Designing an antibody against an antibiotic biosynthesis monooxygenase

The target, antibiotic biosynthesis monooxygenase from a Deltaproteobacteria bacterium: MALTKIIIERKIKPGMENEFKRLMQEVLSRAVHSDGFISGETLQSVDDPTLYVTISQWKDISFWNDWVNSTERKKRQEEYERILSEPTRILALRYE

The starting Fv, its heavy (HC) and light (LC) chains each numbered sequentially: VH: QVQLQQSGPGLVKPSQTLSLTCTVAGGSSSEDYYLYSWIRQPAGKGLEWIGRIGDDGRTKYNPSLKSRVTISVDTSKNQFSLRLSSVTAEDTAVYYCARVGLNLFHPTYDLHVWGKGTTVTVSS VL: AIRMTQSPSSLSASVGDRVTITCQASQDIAFALNWYQQKPGKAPKLLIYVASKLATGVPSRFSGSGFGTDFTFTISSLQPEDIATYYCQQSWDFPLTFGQGTKLEIK

The predicted pose of the binder on its target:
Amino acid sequence: MALTKIIIERKIKPGMENEFKRLMQEVLSRAVHSDGFISGETLQSVDDPTLYVTISQWKDISFWNDWVNSTERKKRQEEYERILSEPTRILALRYE
Amino acid sequence: QVQLQQSGPGLVKPSQTLSLTCTVAGGSSSEDYYLYSWIRQPAGKGLEWIGRIGDDGRTKYNPSLKSRVTISVDTSKNQFSLRLSSVTAEDTAVYYCARVGLNLFHPTYDLHVWGKGTTVTVSS
Amino acid sequence: AIRMTQSPSSLSASVGDRVTITCQASQDIAFALNWYQQKPGKAPKLLIYVASKLATGVPSRFSGSGFGTDFTFTISSLQPEDIATYYCQQSWDFPLTFGQGTKLEIK
Repeated sequence: MALTKIIIERKIKPGMENEFKRLMQEVLSRAVHSDGFISGETLQSVDDPTLYVTISQWKDISFWNDWVNSTERKKRQEEYERILSEPTRILALRYE
Repeated sequence: QVQLQQSGPGLVKPSQTLSLTCTVAGGSSSEDYYLYSWIRQPAGKGLEWIGRIGDDGRTKYNPSLKSRVTISVDTSKNQFSLRLSSVTAEDTAVYYCARVGLNLFHPTYDLHVWGKGTTVTVSS
Repeated sequence: AIRMTQSPSSLSASVGDRVTITCQASQDIAFALNWYQQKPGKAPKLLIYVASKLATGVPSRFSGSGFGTDFTFTISSLQPEDIATYYCQQSWDFPLTFGQGTKLEIK
């Protein structure tokens, strides 16, 4: 197993902040019970208040892949895309 | 400030069911997802995690206790409960409840709040 | 289940001393390690989470470090109010497990 860090960049449409926060909390409520989930946080860009970055940590890339490809998570991703000004960008990283 | 208030009997007979309730006093945030836990500590010994339940009823139990334990939550009453069936003297311990609020935008495990404990003795 | 082994089981130190407690996990748990303080007759209190971050309101004399299997908890200058039992706890895998505890006394 290799500890995996996931970085997700989302740029939200102006005025959709409350819907974004609602979606994030719904995703957290399920992610915390997923196999291999360790932790997560969401930070707002200093220079662009519509840009949010979620950083999460997983026991291994396979657990992230199982989660992100689950039917429920895919449905939540579709909901995100409706309130974003750009497509979601995801980086999956591991420690060297 | 948020406090956890524990209630339940301190003496239970062998083979009966131990039942404890924990009531959340004070504020809860609609922006947090809450996890509620039970932990026990036999006198003069270490801590044992019993299990947890989320606001939505999802549970995880310690496998050593899974056949005998049920944790439940009633968010409308701000309460969560522990039931442990078929108790023996080995279940004598101080039982603690605990709550943590999870929020991705304010990732503070600092909201980790514990009740004061309930001493439970299993004795004839 | 992941076993957590603390060392030492007890220790005595003088006010102002540097105190070090170690915790070893039976497998790699990355940084998923918490430290708790429990004073006599009281519930545990979280001091450090994710191996090294101080909980809100915890004095800066407390610190933690480590990654993988070996973790260290340090009190840089022991104070009288630090008399307690200290526990490590892993949050990597279920069931969550605690070390057996380290009882700290003032000489």

Nothing here comes from an assay: all structures and effects on binding are a model's predictions.

Mutant 1. HC Leu104→Tyr + LC Asp93→Trp is compared with the reference, the best design so far, initially the starting Fv. Leu104, in CDR-H3, lies against target Met24, Leu28, Gly40 and Glu41 and hydrogen-bonds to Thr42, backbone to backbone. Asp93, in CDR-L3, forms a salt bridge with target Lys59. The calculation disfavors the pair. Tyr104 keeps leucine's contacts and adds a backbone hydrogen bond to target Gln25, while Trp93 rests on target Lys59 and Phe63. The lost charge pairing may be the cost, though neither edit is isolated.

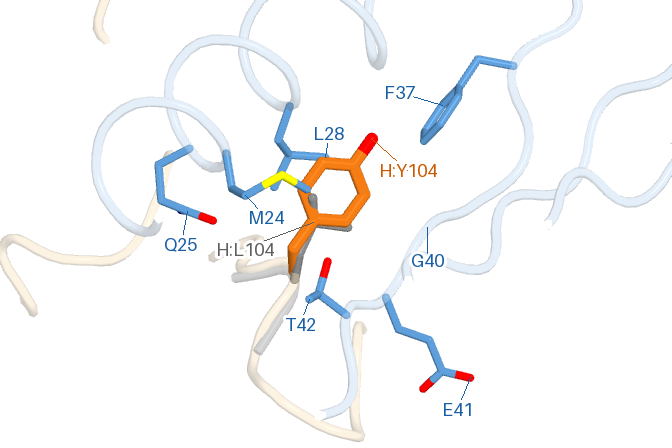
HC Leu104→Tyr near target Met24, Leu28 and Thr42, with the old side chain gray, the new one orange and target residues blue. Only one of the repeated predictions is pictured each time, with dashes for its possible hydrogen bonds; some don't hold up in repeat predictions, and the text doesn't count them.

Mutant 2. HC Tyr33→Arg + HC Leu102→Tyr + HC Phe105→His + LC Asp93→Trp alters both chains. On the target, Tyr33 touches Ser29 and Val32 and hydrogen-bonds to His33; Leu102 meets Val32; Phe105 nestles among Phe20, Lys21, Met24, Thr42 and Tyr52; and Asp93 pairs with Lys59. This mutant is strongly disfavored. The model cannot place it reliably, so blame cannot be assigned, although polar replacements plausibly suit the hydrophobic surfaces poorly.

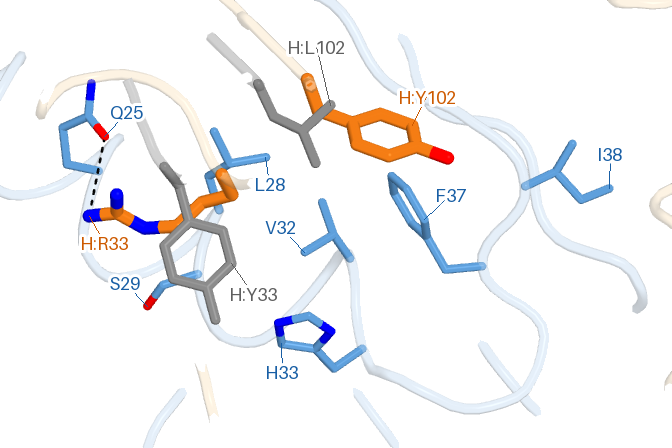
HC Tyr33→Arg + HC Leu102→Tyr near target Ser29, Val32 and His33.

Mutant 3. HC Asp56→Arg reverses a CDR-H2 charge that only grazes target Ser29, Arg30 and His33. The calculation disfavors it. Arg56 forms a salt bridge with target Glu26, but HC Tyr33 loses target Val32, and HC Leu104 loses Gly40 and Glu41. The new ion pair seems to come at the expense of packing elsewhere.

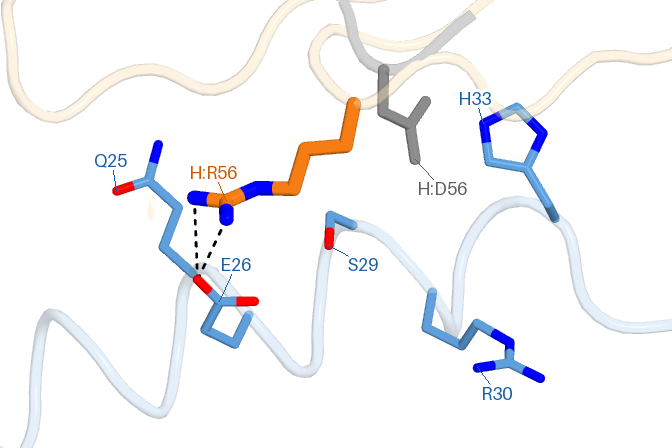
HC Asp56→Arg beside target Glu26, Ser29 and Arg30.

Mutant 4. HC Leu102→Phe + LC Asp93→Val replaces the residues touching target Val32 and Lys59, respectively. The result is heavily disfavored, with no dependable binding geometry. Valine cannot form the salt bridge and phenylalanine may crowd the interface, but both explanations are conjecture.

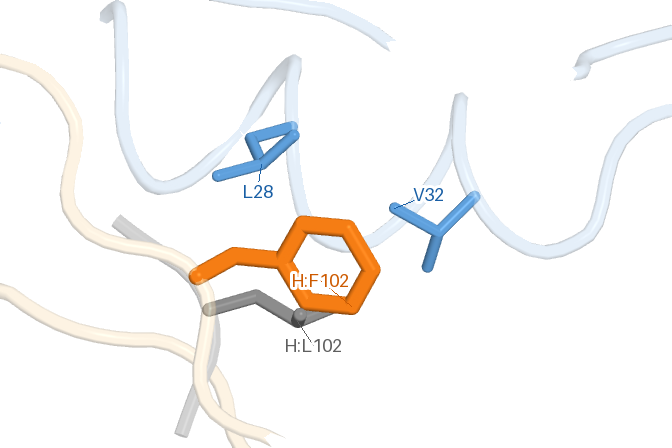
HC Leu102→Phe near target Leu28 and Val32.

Mutant 5. LC Phe31→Leu changes a CDR-L1 ring that lies on target Leu3, Ile38 and Gln57. It is disfavored by the calculation. Leu31 merely brushes target Leu3, Gln57 and Tyr95, and a new contact between HC Leu102 and target Leu28 does not compensate. Hydrophobicity alone appears insufficient without the ring's breadth.

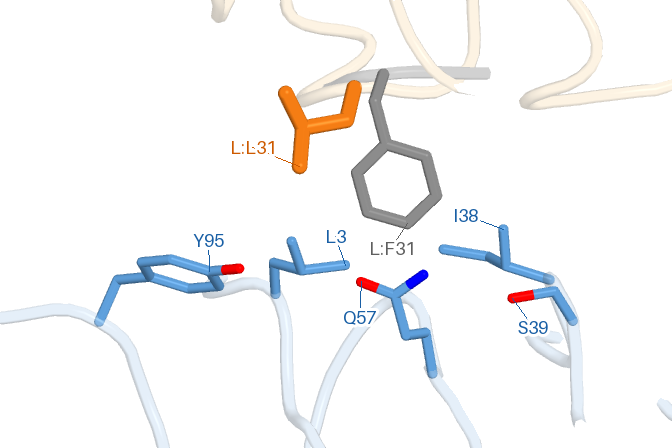
LC Phe31→Leu among target Leu3, Ile38 and Gln57.

Mutant 6. HC Leu104→Ala shortens the side chain that meets target Met24, Leu28, Gly40 and Glu41. The calculation favors it, and it becomes the reference. Ala104 keeps Met24, Leu28 and the backbone bond with Thr42, and its backbone now bonds to target Gln25, although HC Tyr33 slips off target Val32. Tyr104 also made the Gln25 bond, so that alone may not explain the gain; perhaps a small side chain seats the loop with less strain.

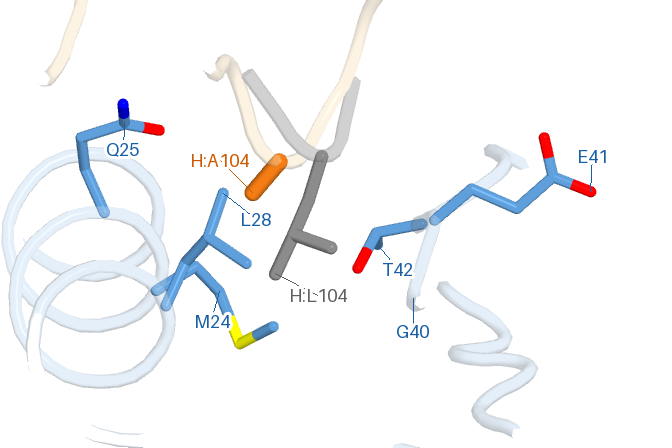
HC Leu104→Ala with target Met24, Gln25, Leu28 and Thr42.

Mutant 7. LC Ala32→Val + LC Ser91→Trp enlarges residues in CDR-L1 and CDR-L3 that have no consistent target contact. The pair is favored and both edits carry forward. Trp91 settles against target Ile38, which Val32 just reaches. HC Tyr33 regains target Val32, while LC Ala30 draws away from target Leu3. Covering the nonpolar Ile38 probably helps, but the edits share the credit.

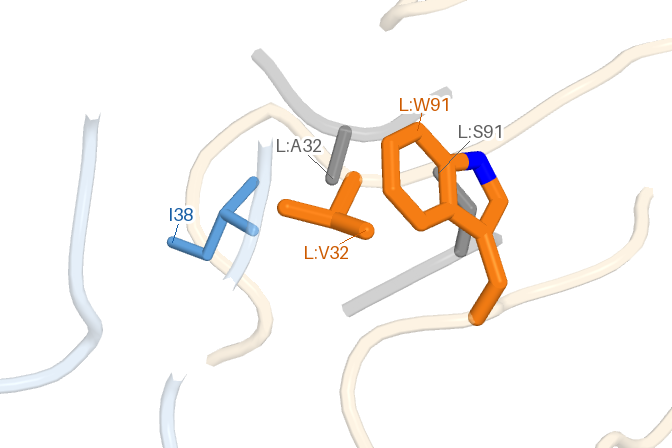
LC Ser91→Trp + LC Ala32→Val around target Ile38.

Mutant 8. LC Ala30→Tyr changes a CDR-L1 residue in faint contact with target Leu3. The calculation is essentially indifferent, so the reference stays. Tyr30 covers target Ala2, Leu3 and Tyr95 and hydrogen-bonds to the Leu3 backbone, and LC Trp92 also gains Leu3. These added contacts leave the lack of improvement unexplained.

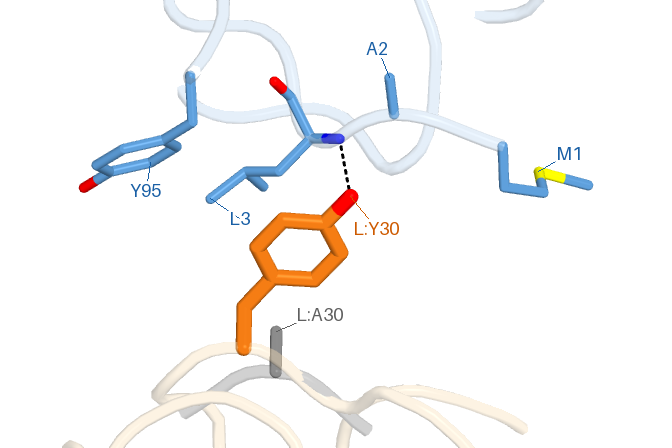
LC Ala30→Tyr beside target Ala2, Leu3 and Tyr95.

Mutant 9. HC Leu102→Trp + LC Asp93→Gln alters the leucine on target Val32, whose backbone bonds to Gln25 in this reference, and the partner of target Lys59. The calculation strongly disfavors the combination. Trp102 keeps its predecessor's contacts and spreads onto target Leu28, Phe37 and Ser39, and HC Arg58 pairs with target Glu72, but Gln93 scarcely reaches Lys59. The missing salt bridge, excess bulk at 102, or both could be responsible.

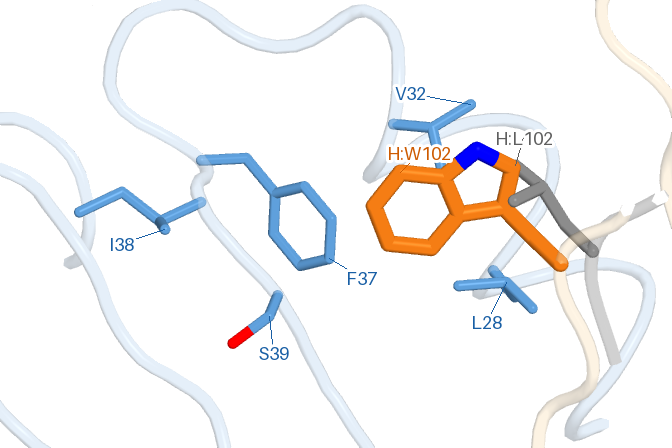
HC Leu102→Trp among target Leu28, Val32, Phe37 and Ser39.

Mutant 10. HC Glu31→Gln neutralizes a CDR-H1 residue whose backbone hydrogen-bonds to target Gln25. It is neither favored nor disfavored, and is not kept. The bond survives, though HC Arg58 stops packing against target Arg30. A main-chain contact would be expected to depend little on side-chain charge.

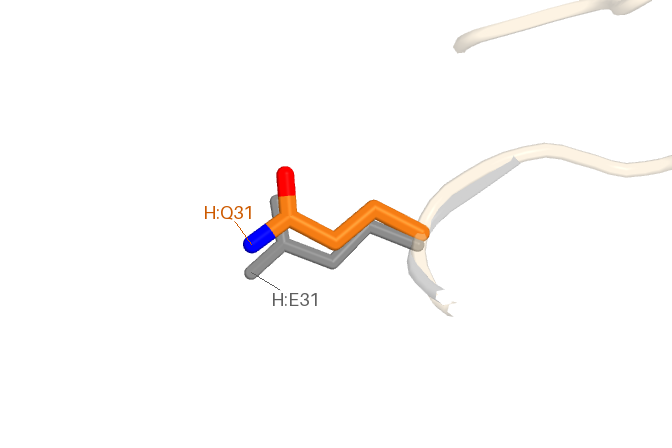
HC Glu31→Gln, with no target residue close enough to be drawn.

Mutant 11. HC Asp56→Arg is now made in the current reference, where the aspartate skims target Arg30 and His33. It is strongly disfavored. Arg56 again pairs with target Glu26, and also lies near the positive Arg30. HC Tyr33 loses target Val32 and HC Arg58 loses its packing on Arg30. Reaching toward Glu26 again seems to disturb the neighbors, possibly with added repulsion.

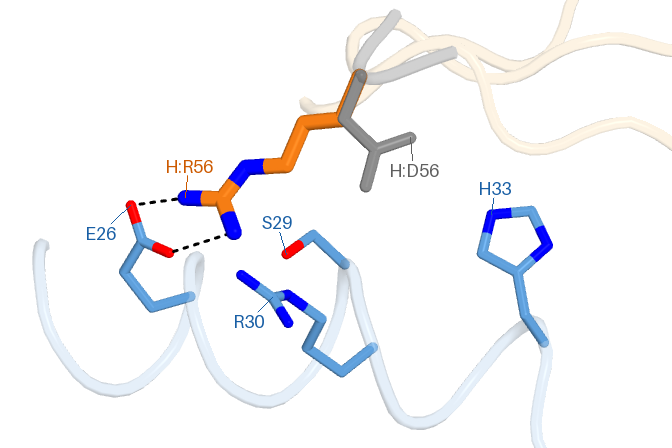
HC Asp56→Arg near target Glu26, Arg30 and His33.

Mutant 12. HC Asn103→Leu replaces a CDR-H3 residue only lightly touching target Gln25 and Leu28. The calculation disfavors it by a wide margin. Leu103 hardly meets Leu28, and the backbones of HC Leu102 and Ala104 both lose their bonds to Gln25. HC Tyr109 gains target Ser39, but HC Tyr33 leaves Val32. Asparagine probably supports the loop shape that lets its neighbors bind.

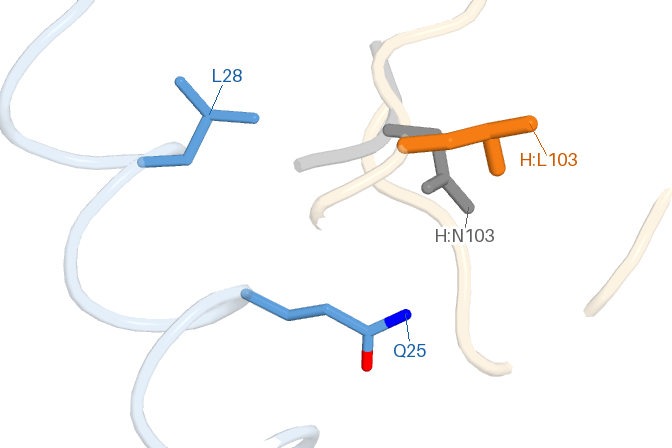
HC Asn103→Leu beside target Gln25 and Leu28.

Mutant 13. HC Arg52→Leu changes the CDR-H2 residue that hydrogen-bonds to target His33 and the backbone of Val32. This edit is heavily disfavored. Leu52 makes neither bond and only grazes His33, and LC Trp91 loses target Ile38. The end of this target helix apparently calls for a long hydrogen-bond donor.

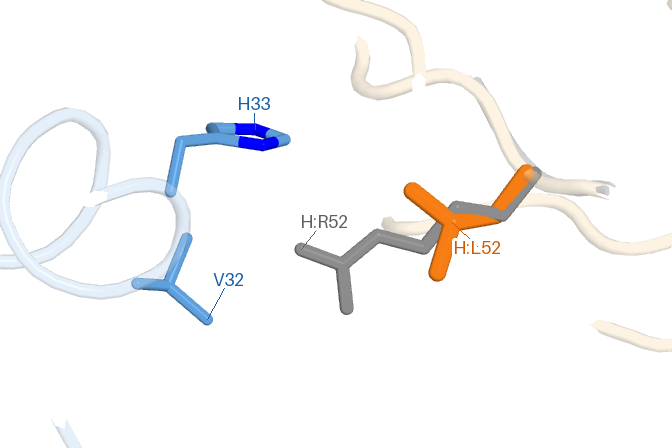
HC Arg52→Leu near target Val32 and His33.

Mutant 14. HC Asp32→Gly + HC Tyr33→Ala + HC Arg58→Lys + HC Tyr109→Thr touches every heavy-chain CDR. On the target, Asp32 brushes Gln25, Tyr33 covers Ser29 and Val32 and bonds to His33, and Arg58 lies against Arg30 and His33; Tyr109 has no regular partner. The calculation strongly disfavors the set. Ala33 retains only Ser29, Lys58 only His33, and HC Glu31 loses its bond to Gln25. Removal of the Tyr33 ring is a likely contributor, though it is not tested alone.

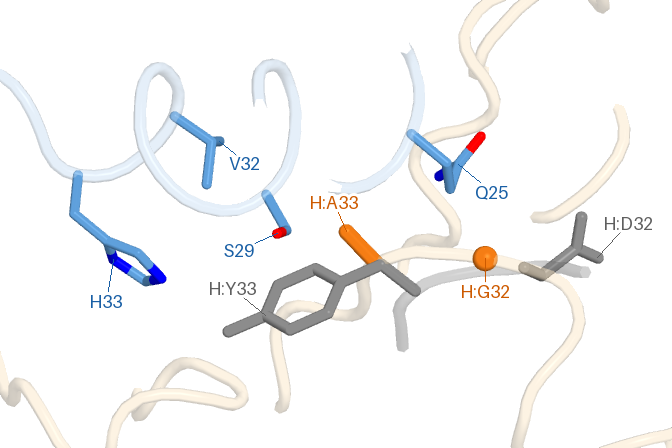
HC Tyr33→Ala + HC Asp32→Gly near target Gln25, Ser29, Val32 and His33.

Mutant 15. HC Asp56→Arg + HC Gly101→Thr + LC Ala30→Tyr + LC Leu96→Tyr spans both chains. Asp56 skims target Arg30 and His33, Ala30 skims target Leu3, and Gly101 and Leu96 make no lasting target contact. The calculation favors this mutant, which becomes the reference. Arg56 now hydrogen-bonds to the side chain and backbone of target Ser29 instead of pairing with Glu26. It packs against Ser29 and Arg30, despite the latter's like charge, while HC Arg58 withdraws from Arg30. Tyr30 repeats its contacts from mutant 8, and LC Phe67 gains target Tyr95. Thr101 and Tyr96 do not engage the target but may reshape the loops. Since Arg56 alone is disfavored and Tyr30 alone is neutral, the gain appears to depend on the combination or on those two unisolated edits.

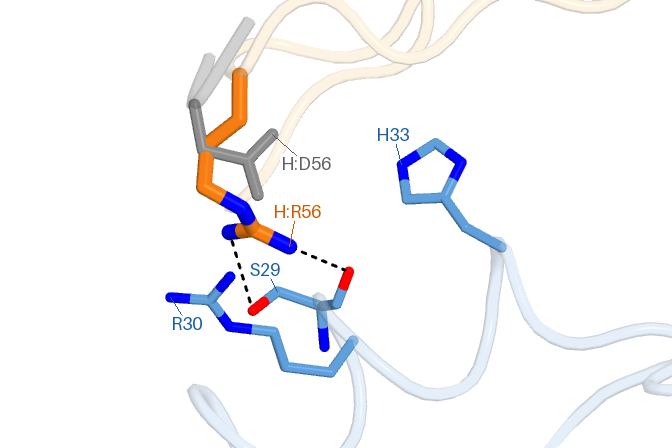
HC Asp56→Arg with target Ser29, Arg30 and His33.

The best design overall is mutant 15, strongly favored over the start and with a confidently predicted interface. It carries HC Asp56→Arg + HC Gly101→Thr + HC Leu104→Ala + LC Ala30→Tyr + LC Ala32→Val + LC Ser91→Trp + LC Leu96→Tyr.

Its sequence: VH: QVQLQQSGPGLVKPSQTLSLTCTVAGGSSSEDYYLYSWIRQPAGKGLEWIGRIGDRGRTKYNPSLKSRVTISVDTSKNQFSLRLSSVTAEDTAVYYCARVTLNAFHPTYDLHVWGKGTTVTVSS VL: AIRMTQSPSSLSASVGDRVTITCQASQDIYFVLNWYQQKPGKAPKLLIYVASKLATGVPSRFSGSGFGTDFTFTISSLQPEDIATYYCQQWWDFPYTFGQGTKLEIK

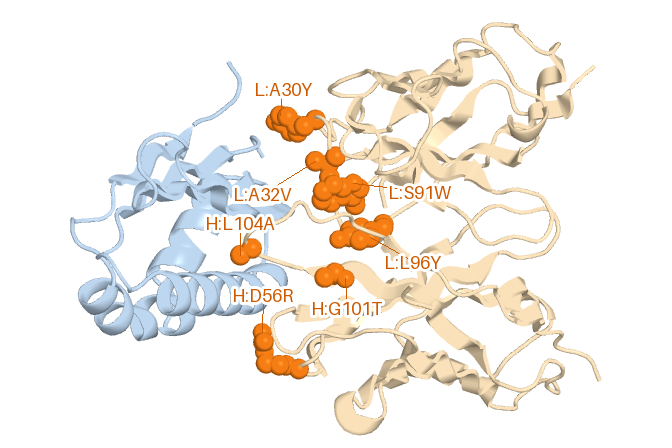
The final complex, with the target pale blue, the binder pale orange and side chains that differ from the start as orange spheres.

Along the target helix running through Met24 to His33, the predictions favor a small residue at HC 104, with backbone bonds to target Gln25 and Thr42, and asparagine at HC 103. The favored designs all keep the aromatic HC Phe105 by target Phe20 and Tyr52, with HC Leu102 and Tyr33 by target Val32, and the donor HC Arg52 at the helix end. Arginine at HC 56 is favored only in the combination where it meets target Ser29.

On the light-chain side, the predictions favor aromatic and hydrophobic cover for target Leu3 and Ile38, from LC Phe31, Val32, Trp91 and Trp92, and an acidic LC 93 facing target Lys59. Every mutant with a ring at HC 102 or without LC Asp93 is disfavored, although neither change is tested alone. The predictions also advise against leucine at LC 31, HC 52 or HC 103, and against gaining a salt bridge to target Glu26 at the cost of existing packing.